Designing a nanobody against ribonuclease VapC

The binder covers a mostly helical surface of ribonuclease VapC from Alphaproteobacteria, where nonpolar side chains lie among charged residues and short loops. Nothing here is measured in a lab: the structures are computed, and so is every effect on binding.

Target sequence: MIAIDTNIVVRLLTRDEAQWARAHALVRDNEVFVASTVVLEADWVLRSVHRYARQEIVRALEMFSRLPRVRFQEPERVAAALQMAGEGVDLADALHLAAADGCEALVTFDRRFARLAAGARPPVREP

Starting nanobody: EVQLVESGGGVVQPGGSLRLSCVASRITSSLLRAAWYRQTPGNQRDWLATIGVLGSTTYADSVKGRFTVSRDNAKNTVYLQMNSLRPEDTALYYCRDDFYDYWGQGTLVTVSS

Computed backbone of the complex, before any changes:
């Protein structure tokens, strides 16, 4: 099993043909591990650098997570975060909330996040 | 495992249109990069078009402007819209998962007057 970084993930999901072939060979030939920090960074890069829409990024990462030889760190937490992001929560916020499992609350200044995450566990509240 | 199913082939007159579909199994469900090919008897499969999971497309010169590849990721489905069909487009059309090199069974398109 090998770990892959954000650049490998981004190349697999985008059109750069030369870089894609090299990244593809790694995932074809190996069991690959994707850290939660890589998921977080890939979201930012695809959204901020490549200008993809939030829903497109979420679906692409969800489809990538289902590849037979791809293992996400804490896959149940990441799956829950991707589902929440598909419903309109920023993926970074959803990942933070999933990581806060077992905490009394997730505290944020982001009123929109608190409203969208109403009913979540742990509760999301303002200070 | 057999995970790709093409459909939408048939008989059409020259100048007509067809839309082919390729559905991937939800269990192994990632057409992260998908392609369409076609094959005539006695020849190798010819690449037609490729689509990435984020929607980027490339086309063979022979079909550019007439064929459009698209996808619906919620349905794990890739489409090939074929317009202005010619007798030379008569072939067995295949969907391919470029990531794992899986091929569908093909769907036959016949263009004849």
């Amino acid at each position: 099993m090998i770990a892959i970084d954000t650049n490998i993930v981004v190349r697999l999901l985008t059109r750069d043909e030369a870089q894609w072939a090299r990244a593809h060979a790694l995932v074809r030939d190996n069991e690959v591990f994707v850290a939660s920090t890589v998921v977080l960074e890939a979201d930012w890069v695809l959204r901020s650098v490549h200008r993809y829409a939030r829903q497109e990024i979420v679906r692409a990462l969800e489809m990538f997570s289902r590849l037979p030889r791809v293992r996400f760190q804490e896959p149940e937490r990441v799956a829950a975060a991707l589902q929440m992001a598909g419903e309109g929560v920023d993926l970074a916020d959803a990942l933070h909330l999933a990581a806060a499992d077992g905490c009394e609350a997730l505290v944020t200044f982001d009123r929109r996040f608190a409203r969208l995450a109403a009913g979540a566990r742990p509760p999301v509240r303002e200070p | 495992e057999v995970q790709l199913v093409e459909s939408g082939g048939g008989v059409v007159q020259p100048g007509g249109s067809l839309r082919l579909s390729c559905v991937a199994s939800r269990i192994t469900s990632s057409l992260l990069r998908a392609a369409w090919y076609r094959q005539t008897p006695g020849n190798q499969r010819d690449w037609l078009a490729t689509i990435g999971v984020l929607g980027s497309t490339t086309y063979a010169d022979s079909v550019k402007g007439r064929f459009t590849v698209s996808r619906d990721n919620a349905k794990n489905t890739v489409y090939l819209q074929m317009n202005s069909l010619r007798p030379e487009d008569t072939a067995l059309y295949y969907c391919r998962d470029d990531f794992y090199d899986y091929w569908g069974q093909g769907t036959l398109v016949t263009v004849s007057s």

Residues are numbered sequentially along each chain, not by an antibody scheme. Every edit is in the binder, and each mutant is built on and compared with the current lead, initially the starting nanobody.

Mutant 1. What's the likely effect of glycine in place of Arg26, a CDR1 residue with no lasting hold on the target? Prediction: likely no real change in binding. Glycine makes no steady contact either, although binder Thr28 now rests against target Pro68. Position 26 seems to lie outside the interface, and the current lead stays.

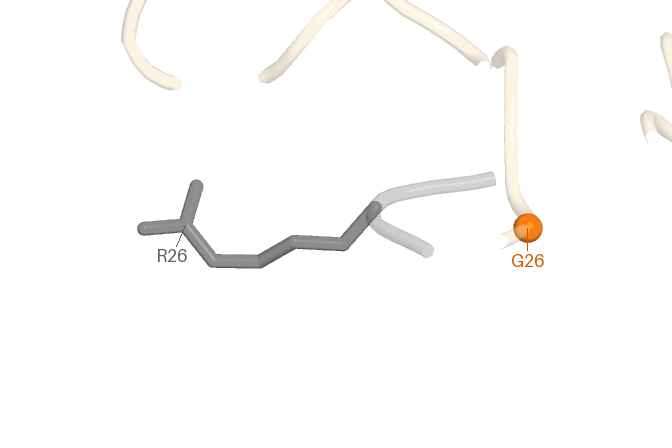
Glycine in place of Arg26, with the old binder laid onto the new pose and no target residue near enough to draw; close-ups show old side chains gray, new ones orange and target residues blue. These views use one predicted model apiece and draw its polar contacts as dashes; the text follows the consensus of the predictions, so the two can differ.

Mutant 2. Does tyrosine in place of Ser29, which only grazes target Met63 from CDR1, disrupt association? Prediction: no, association is promoted. Tyrosine lies against target Pro68, and binder Tyr100 gains contact with target Arg69. Aromatic rings stack well on proline, which probably explains the gain. This becomes the current lead.

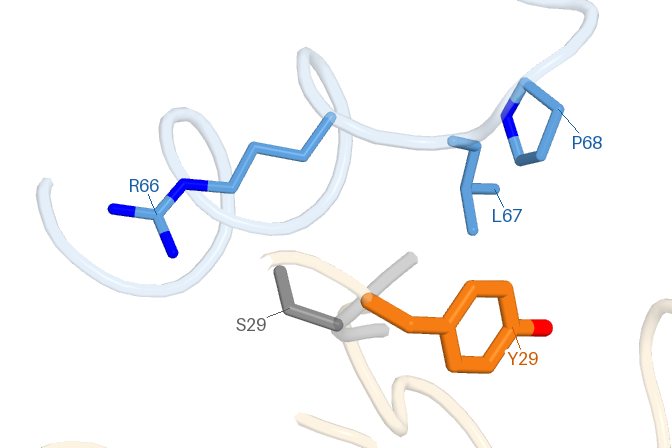
Tyrosine in place of Ser29, with target Arg66, Leu67 and Pro68.

Mutant 3. Could arginine in place of Ser30 weaken the interaction? This CDR1 serine touches target Met63 and hydrogen-bonds to its backbone. Prediction: yes, it likely weakens it. Arginine forms a salt bridge with target Glu62 and touches Met63 and Arg66, but gives up the hydrogen bond. That loss and repulsion from Arg66 may outweigh the bridge. Ser30 stays.

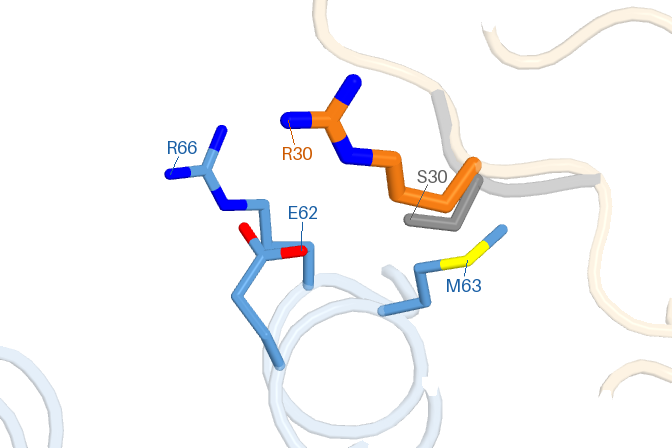
Arginine in place of Ser30, with target Glu62, Met63 and Arg66.

Mutant 4. Do proline in place of Ser30, asparagine in place of Ser56 and glutamate in place of Asp98 together improve or spoil binding? On the target, Ser30 holds Met63, Ser56 of CDR2 touches Arg15, and Asp98 of CDR3 touches Trp20 while its backbone bonds to His24. Prediction: they tend to improve it. Pro30 nestles against target Met63, Arg66 and Leu67, and the backbone of binder Thr28 bonds to Arg66. Asn56 only skims the target, and Glu98 keeps just the His24 bond. Proline may stiffen CDR1 while adding nonpolar contact, but no single edit can be credited. All three enter the current lead.

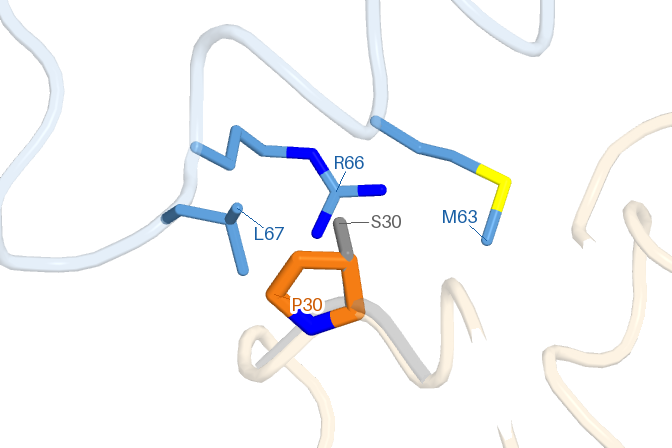
Proline in place of Ser30, with target Met63, Arg66 and Leu67.

Mutant 5. How do aspartate in place of Pro30, phenylalanine in place of Leu32 and leucine in place of Tyr100 change affinity? Pro30 meets target Met63, Arg66 and Leu67, and Leu32 of CDR1 meets Met63, Phe64 and Leu67. Tyr100 of CDR3 covers target Val27, Leu67, Pro68 and Arg69, hydrogen-bonding to the Arg69 backbone. Prediction: they probably lower it. Asp30 pairs with target Arg66 and Phe32 adds Leu13, but Leu100 retains only Pro68, and the backbone bonds from binder Thr28 and Glu98 disappear. The losses may outweigh the additions. None of these edits is kept.

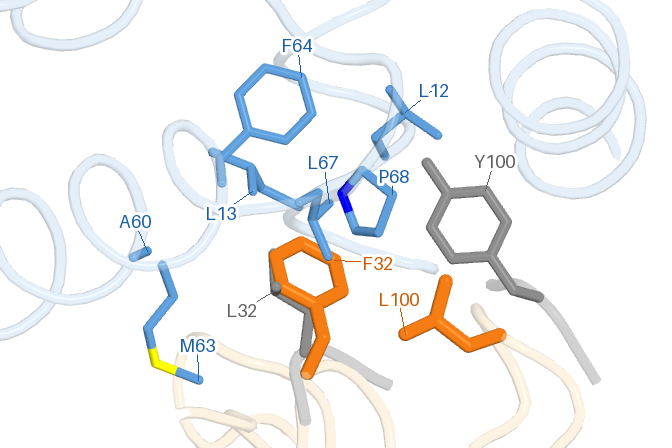
Phenylalanine in place of Leu32 and leucine in place of Tyr100, with target residues including Leu13, Met63, Phe64, Leu67 and Pro68.

Mutant 6. What's the likely effect of arginine in place of Val53, which sits in CDR2 against target Leu13, Ala60 and Met63? Prediction: likely a large loss in binding. No reliable bound arrangement emerges, so there are no new contacts to read. A long, charged side chain presumably cannot fit this nonpolar hollow. Val53 stays.

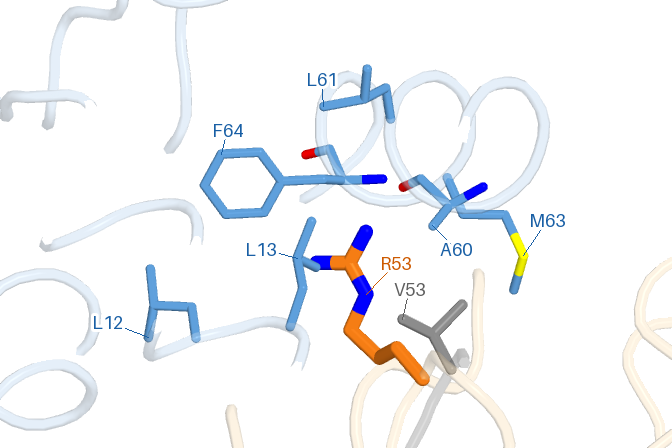
Arginine in place of Val53, laid onto the earlier design's pose, with target residues including Leu13, Ala60, Met63 and Phe64.

Mutant 7. Does phenylalanine in place of Tyr100, whose side chain spans target Val27 and Leu67 to Arg69 and bonds to the Arg69 backbone, disrupt association? Prediction: yes, severely. The ring keeps target Leu67 and Pro68 but loses Val27 and Arg69, while binder Tyr29, Val53 and Asn73 each lose a contact. Only a hydroxyl is removed, so its hydrogen bond probably helps seat the binder. Tyr100 stays.

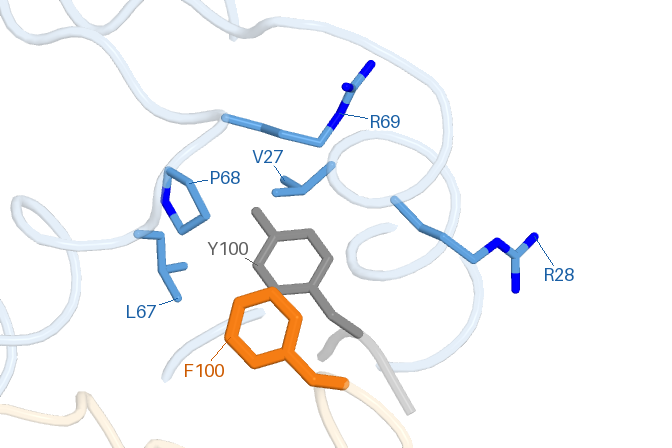
Phenylalanine in place of Tyr100, with target Val27, Arg28, Leu67, Pro68 and Arg69.

Mutant 8. Could aspartate in place of Leu31, glutamine in place of Arg33 and tryptophan in place of Phe99 weaken the interaction? In CDR1, Leu31 brushes target Met63, while Arg33 forms a salt bridge with Glu17 and touches Trp20. Phe99 of CDR3 sits among target Leu12, Trp20, His24, Val27 and Leu67. Prediction: yes, they likely weaken it greatly. Asp31 and binder Glu98 pair with target Arg59 and Arg15 respectively, but Gln33 makes only glancing contact. Trp99 trades target Trp20 and Val27 for Met63 and Phe64. Binder Tyr29, Pro30 and Leu32 each lose a contact, suggesting a displaced CDR1, though the responsible edit is unclear. The current lead stays.

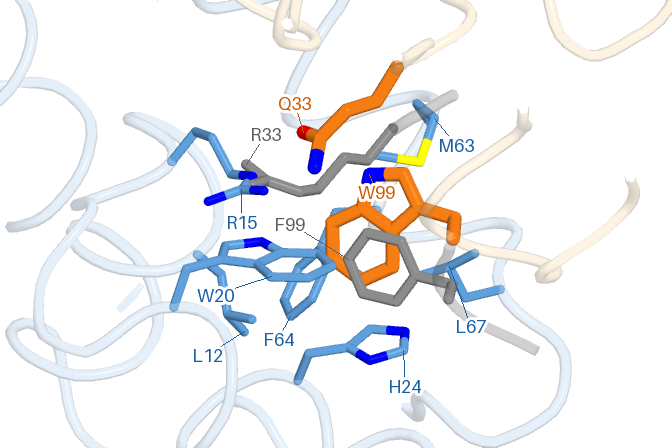
Tryptophan in place of Phe99 and glutamine in place of Arg33, with target residues including Leu12, Arg15, Trp20, His24 and Phe64.

Mutant 9. Would tryptophan in place of Thr28, valine in place of Pro30 and glutamine in place of Phe99 improve or spoil binding? The Thr28 backbone bonds to target Arg66, Pro30 lies against Met63, Arg66 and Leu67, and Phe99 fills the pocket between Leu12 and Leu67. Prediction: they tend to spoil it badly. The binder has no trustworthy placement. A polar residue in a nonpolar pocket could contribute, as could a reshaped CDR1. All three edits are dropped.

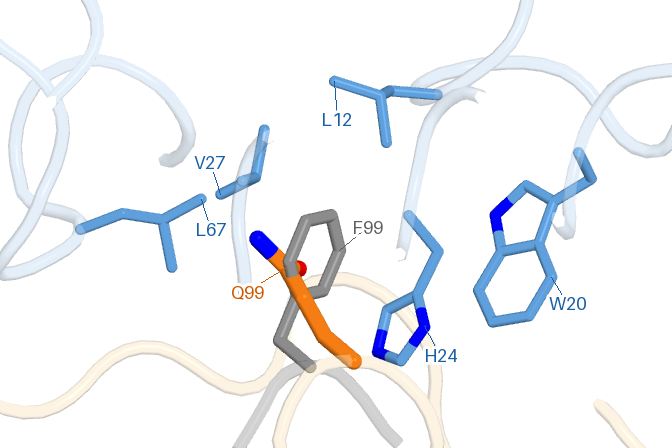
Glutamine in place of Phe99, with target Leu12, Trp20, His24, Val27 and Leu67.

Mutant 10. How does isoleucine in place of Leu54, which reaches from CDR2 to target Leu13, Tyr52, Glu56 and Ala60, change affinity? Prediction: it probably lowers it sharply. Isoleucine keeps only Tyr52 and Ala60, and binder Val53 also loses target Leu13. These isomers are similarly nonpolar, so shape is the likely cause: isoleucine branches nearer the backbone. Leu54 stays.

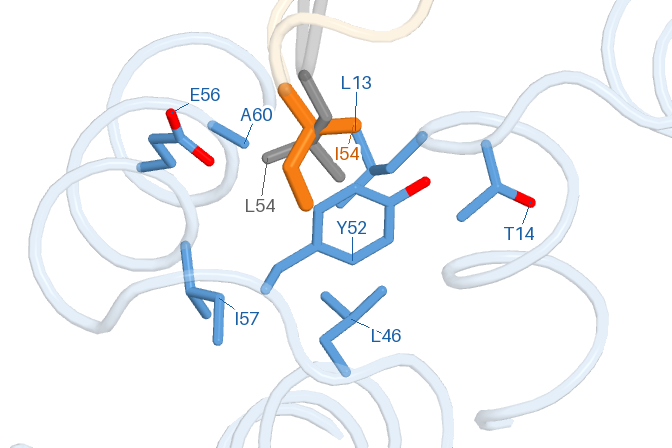
Isoleucine in place of Leu54, with target residues including Leu13, Tyr52, Glu56 and Ala60.

Mutant 11. What's the likely effect of serine in place of Pro30, tyrosine in place of Arg33 and asparagine in place of Tyr100? On the target, Pro30 touches Met63, Arg66 and Leu67, Arg33 engages Glu17 and Trp20, and Tyr100 covers Val27 and Leu67 to Arg69. Prediction: likely a loss in binding. Ser30 bonds to the backbone of target Met63, and Tyr33 to those of Leu12 and Leu13. However, Asn100 only grazes target Leu67, and binder Tyr29 leaves Pro68. Losing Tyr100 may be enough, given mutant 7. The current lead stays.

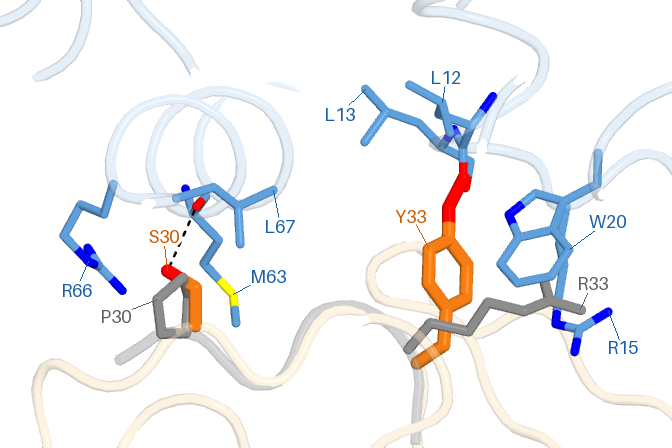
Tyrosine in place of Arg33 and serine in place of Pro30, with target residues including Leu12, Leu13, Trp20 and Met63.

Mutant 12. Do tryptophan in place of Tyr29, tyrosine in place of Leu32 and methionine in place of Phe99 disrupt association? Tyr29 rests on target Pro68, Leu32 on Met63, Phe64 and Leu67, and Phe99 in its pocket beside Trp20. Prediction: yes, association is strongly disrupted. Trp29 touches target Leu67 and Pro68, and Tyr32 bonds to the Leu12 backbone but leaves Met63. Met99 retains only a backbone bond to target His24. The vacated pocket is one plausible cause among three edits, and none is kept.

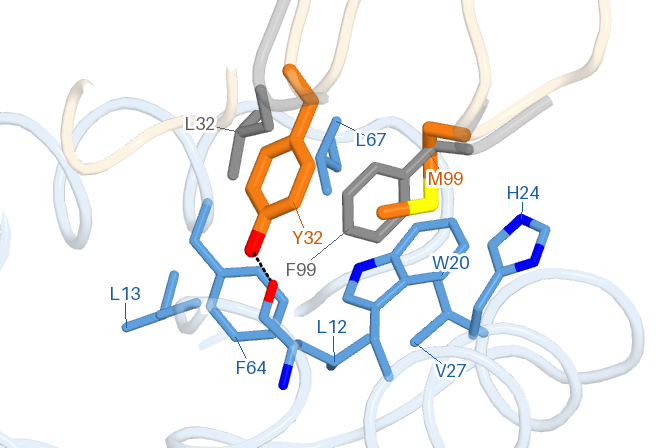
Tyrosine in place of Leu32 and methionine in place of Phe99, with target residues including Leu12, Trp20, His24, Phe64 and Leu67.

Mutant 13. Could arginine in place of Tyr29, the ring lying on target Pro68, weaken the interaction? Prediction: yes, it likely weakens it greatly. Arginine hardly reaches Pro68, binder Phe99 loses target Leu12 and Trp20, and binder Glu98 loses its His24 bond. A flexible, charged chain seems a poor substitute for a flat ring here. Tyr29 stays.

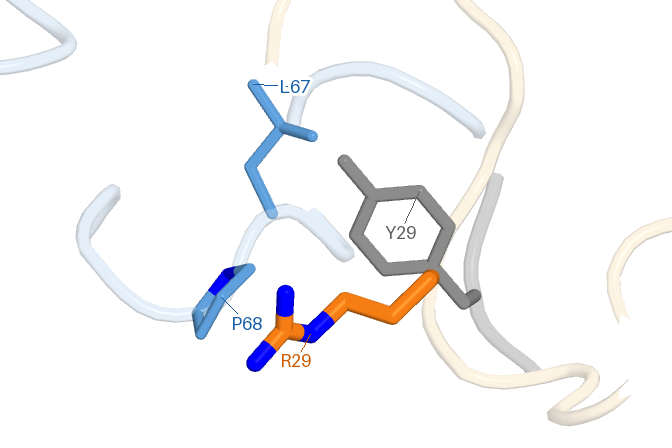
Arginine in place of Tyr29, with target Leu67 and Pro68.

Mutant 14. Does arginine in place of Thr28, whose backbone bonds to target Arg66, tend to improve or spoil binding? Prediction: it seems to do neither. The bond survives, as it needs no particular side chain, and the nearby positive charge of Arg66 apparently costs little. Thr28 stays.

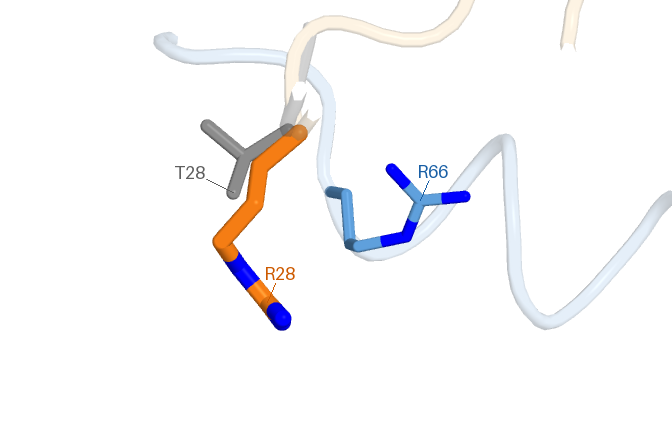
Arginine in place of Thr28, with target Arg66.

Mutant 15. How does phenylalanine in place of Leu31, which scarcely meets target Met63, change affinity? Prediction: it probably lowers it a great deal. Phenylalanine finds no steady partner, and binder Tyr29, Val53 and Glu98 lose their holds on target Pro68, Leu13 and His24 respectively. Direct contacts at position 31 don't explain this; leucine may support the shape of CDR1. Leu31 stays.

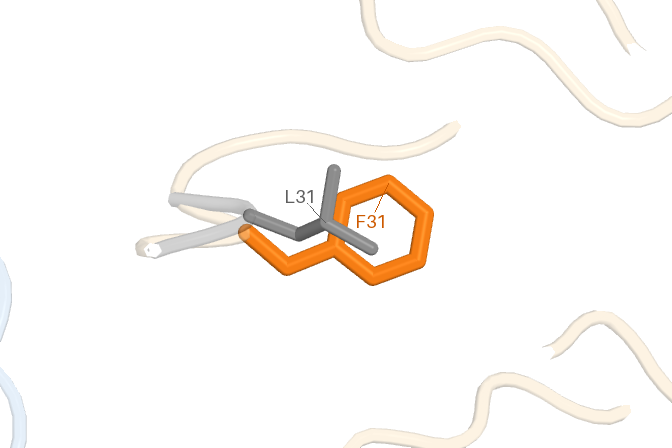
Phenylalanine in place of Leu31, with no target residue near enough to draw.

Mutant 16. What's the likely effect of aspartate in place of Phe99, whose ring meets target Leu12, Trp20, His24, Val27 and Leu67? Prediction: likely a loss in binding. Aspartate keeps only the backbone bond to His24. Binder Thr50 and Glu98 gain target Arg15, and Leu54 gains Thr14, but these apparently cannot make up for an unfilled nonpolar pocket. Phe99 stays.

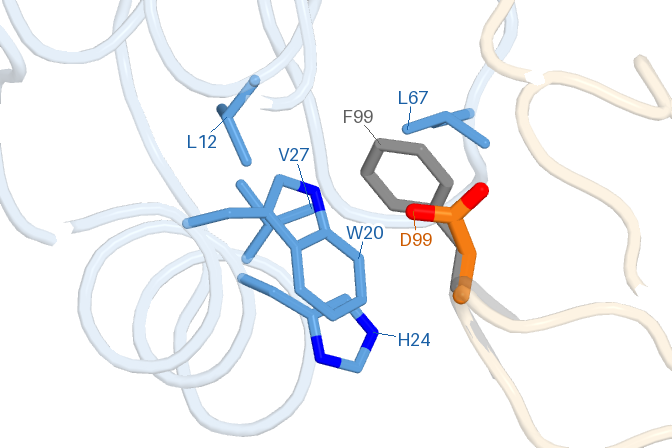
Aspartate in place of Phe99, with target Leu12, Trp20, His24, Val27 and Leu67.

Mutant 17. Do isoleucine in place of Leu32, leucine in place of Arg33 and aspartate in place of Tyr100 disrupt association? On the target, Leu32 touches Met63, Phe64 and Leu67, Arg33 engages Glu17 and Trp20, and Tyr100 covers Val27 and Leu67 to Arg69. Prediction: yes, association is disrupted. Ile32 loses target Phe64, Leu33 touches Arg15 and Trp20 without a salt bridge, and Asp100 just skims Leu67. Thinner nonpolar contact may be responsible, though the edits cannot be separated. The current lead stays.

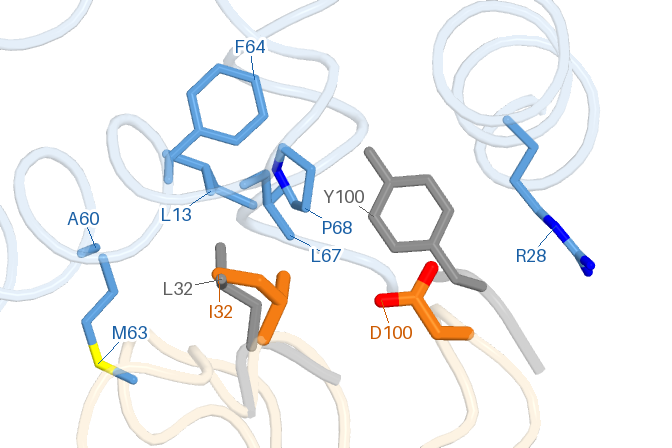
Isoleucine in place of Leu32 and aspartate in place of Tyr100, with target residues including Met63, Phe64, Leu67 and Pro68.

Mutant 18. Could glycine in place of Tyr29, threonine in place of Leu31 and alanine in place of Leu54 weaken the interaction? Tyr29 lies on target Pro68, Leu31 brushes Met63, and Leu54 contacts Leu13, Tyr52, Glu56 and Ala60. Prediction: yes, they likely weaken it drastically. No dependable complex emerges. Each edit shrinks a side chain at a position already sensitive to change, so any could contribute. None is kept.

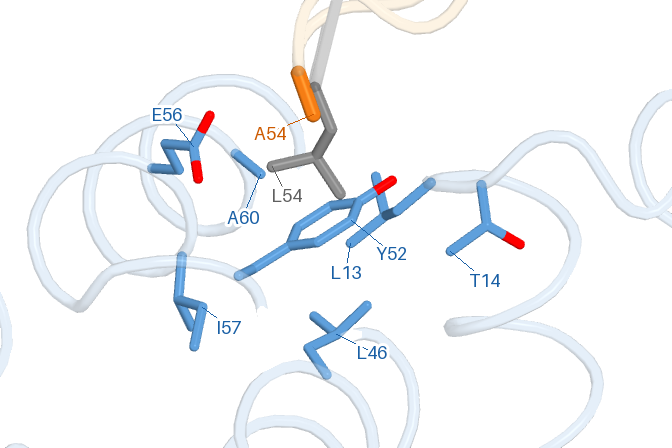
Alanine in place of Leu54, with target residues including Leu13, Tyr52, Glu56 and Ala60.

Mutant 19. Does asparagine in place of Arg33, which pairs with target Glu17 and touches Trp20, tend to improve or spoil binding? Prediction: it tends to improve it. Asparagine gives up the salt bridge, keeps Trp20 and hydrogen-bonds to the backbone of target Leu12. Binder Glu98 forms a salt bridge with target Arg15, Thr50 also meets Arg15, and Leu54 reaches Thr14, while Phe99 loses side-chain contact with His24. Those gains also appear in mutants 11 and 16, so they probably help only while Phe99 and Tyr100 remain. A short polar residue may let the binder settle closer. This becomes the current lead.

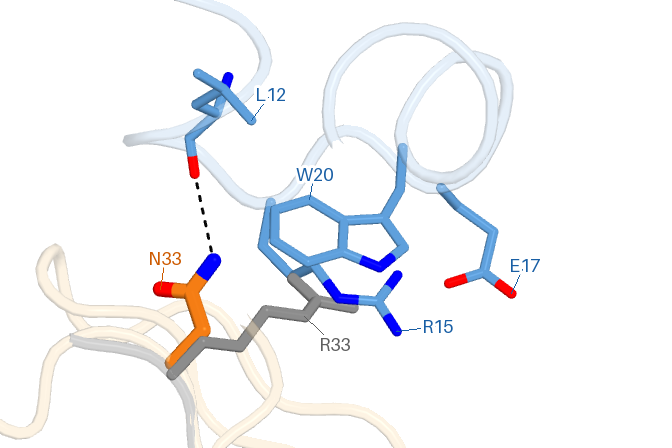
Asparagine in place of Arg33, with target Leu12, Arg15, Glu17 and Trp20.

The best design overall is mutant 19, carrying Tyr29, Pro30, Asn33, Asn56 and Glu98. It is predicted to bind far better than the starting nanobody, with a confidently modelled interface.

Final sequence: EVQLVESGGGVVQPGGSLRLSCVASRITYPLLNAAWYRQTPGNQRDWLATIGVLGNTTYADSVKGRFTVSRDNAKNTVYLQMNSLRPEDTALYYCRDEFYDYWGQGTLVTVSS

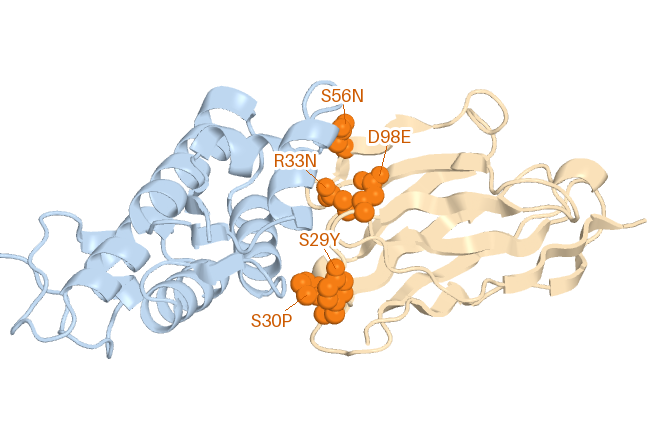
The final complex, with the target pale blue, the binder pale orange and side chains that differ from the start as orange spheres.

So what does this target want from a binder? The predictions favor well-fitted nonpolar side chains at the center: Val53 and Leu54 around target Leu13 and Ala60, and Phe99 between target Leu12, Trp20, Val27 and Leu67. They favor tyrosines at binder positions 29 and 100, the first lying on target Pro68 and the second bonding to the Arg69 backbone. Binder Leu32 and Pro30 cover target Met63 and Leu67, though neither is tested by a single edit.

On the polar side, the predictions favor a short hydrogen-bonding residue, Asn33, facing the backbone of target Leu12. Binder Asn56 and Glu98 engage target Arg15 in the final model, but their individual worth is unknown. Binder positions 26 and 28 tolerate the single edits tried.

The predictions argue against arginine at binder positions 29, 30 and 53, aspartate at 99, and trading nonpolar contact for salt bridges. Even modest edits call for caution: isoleucine at 54 and phenylalanine at 31 or 100 each bring a large predicted loss in binding.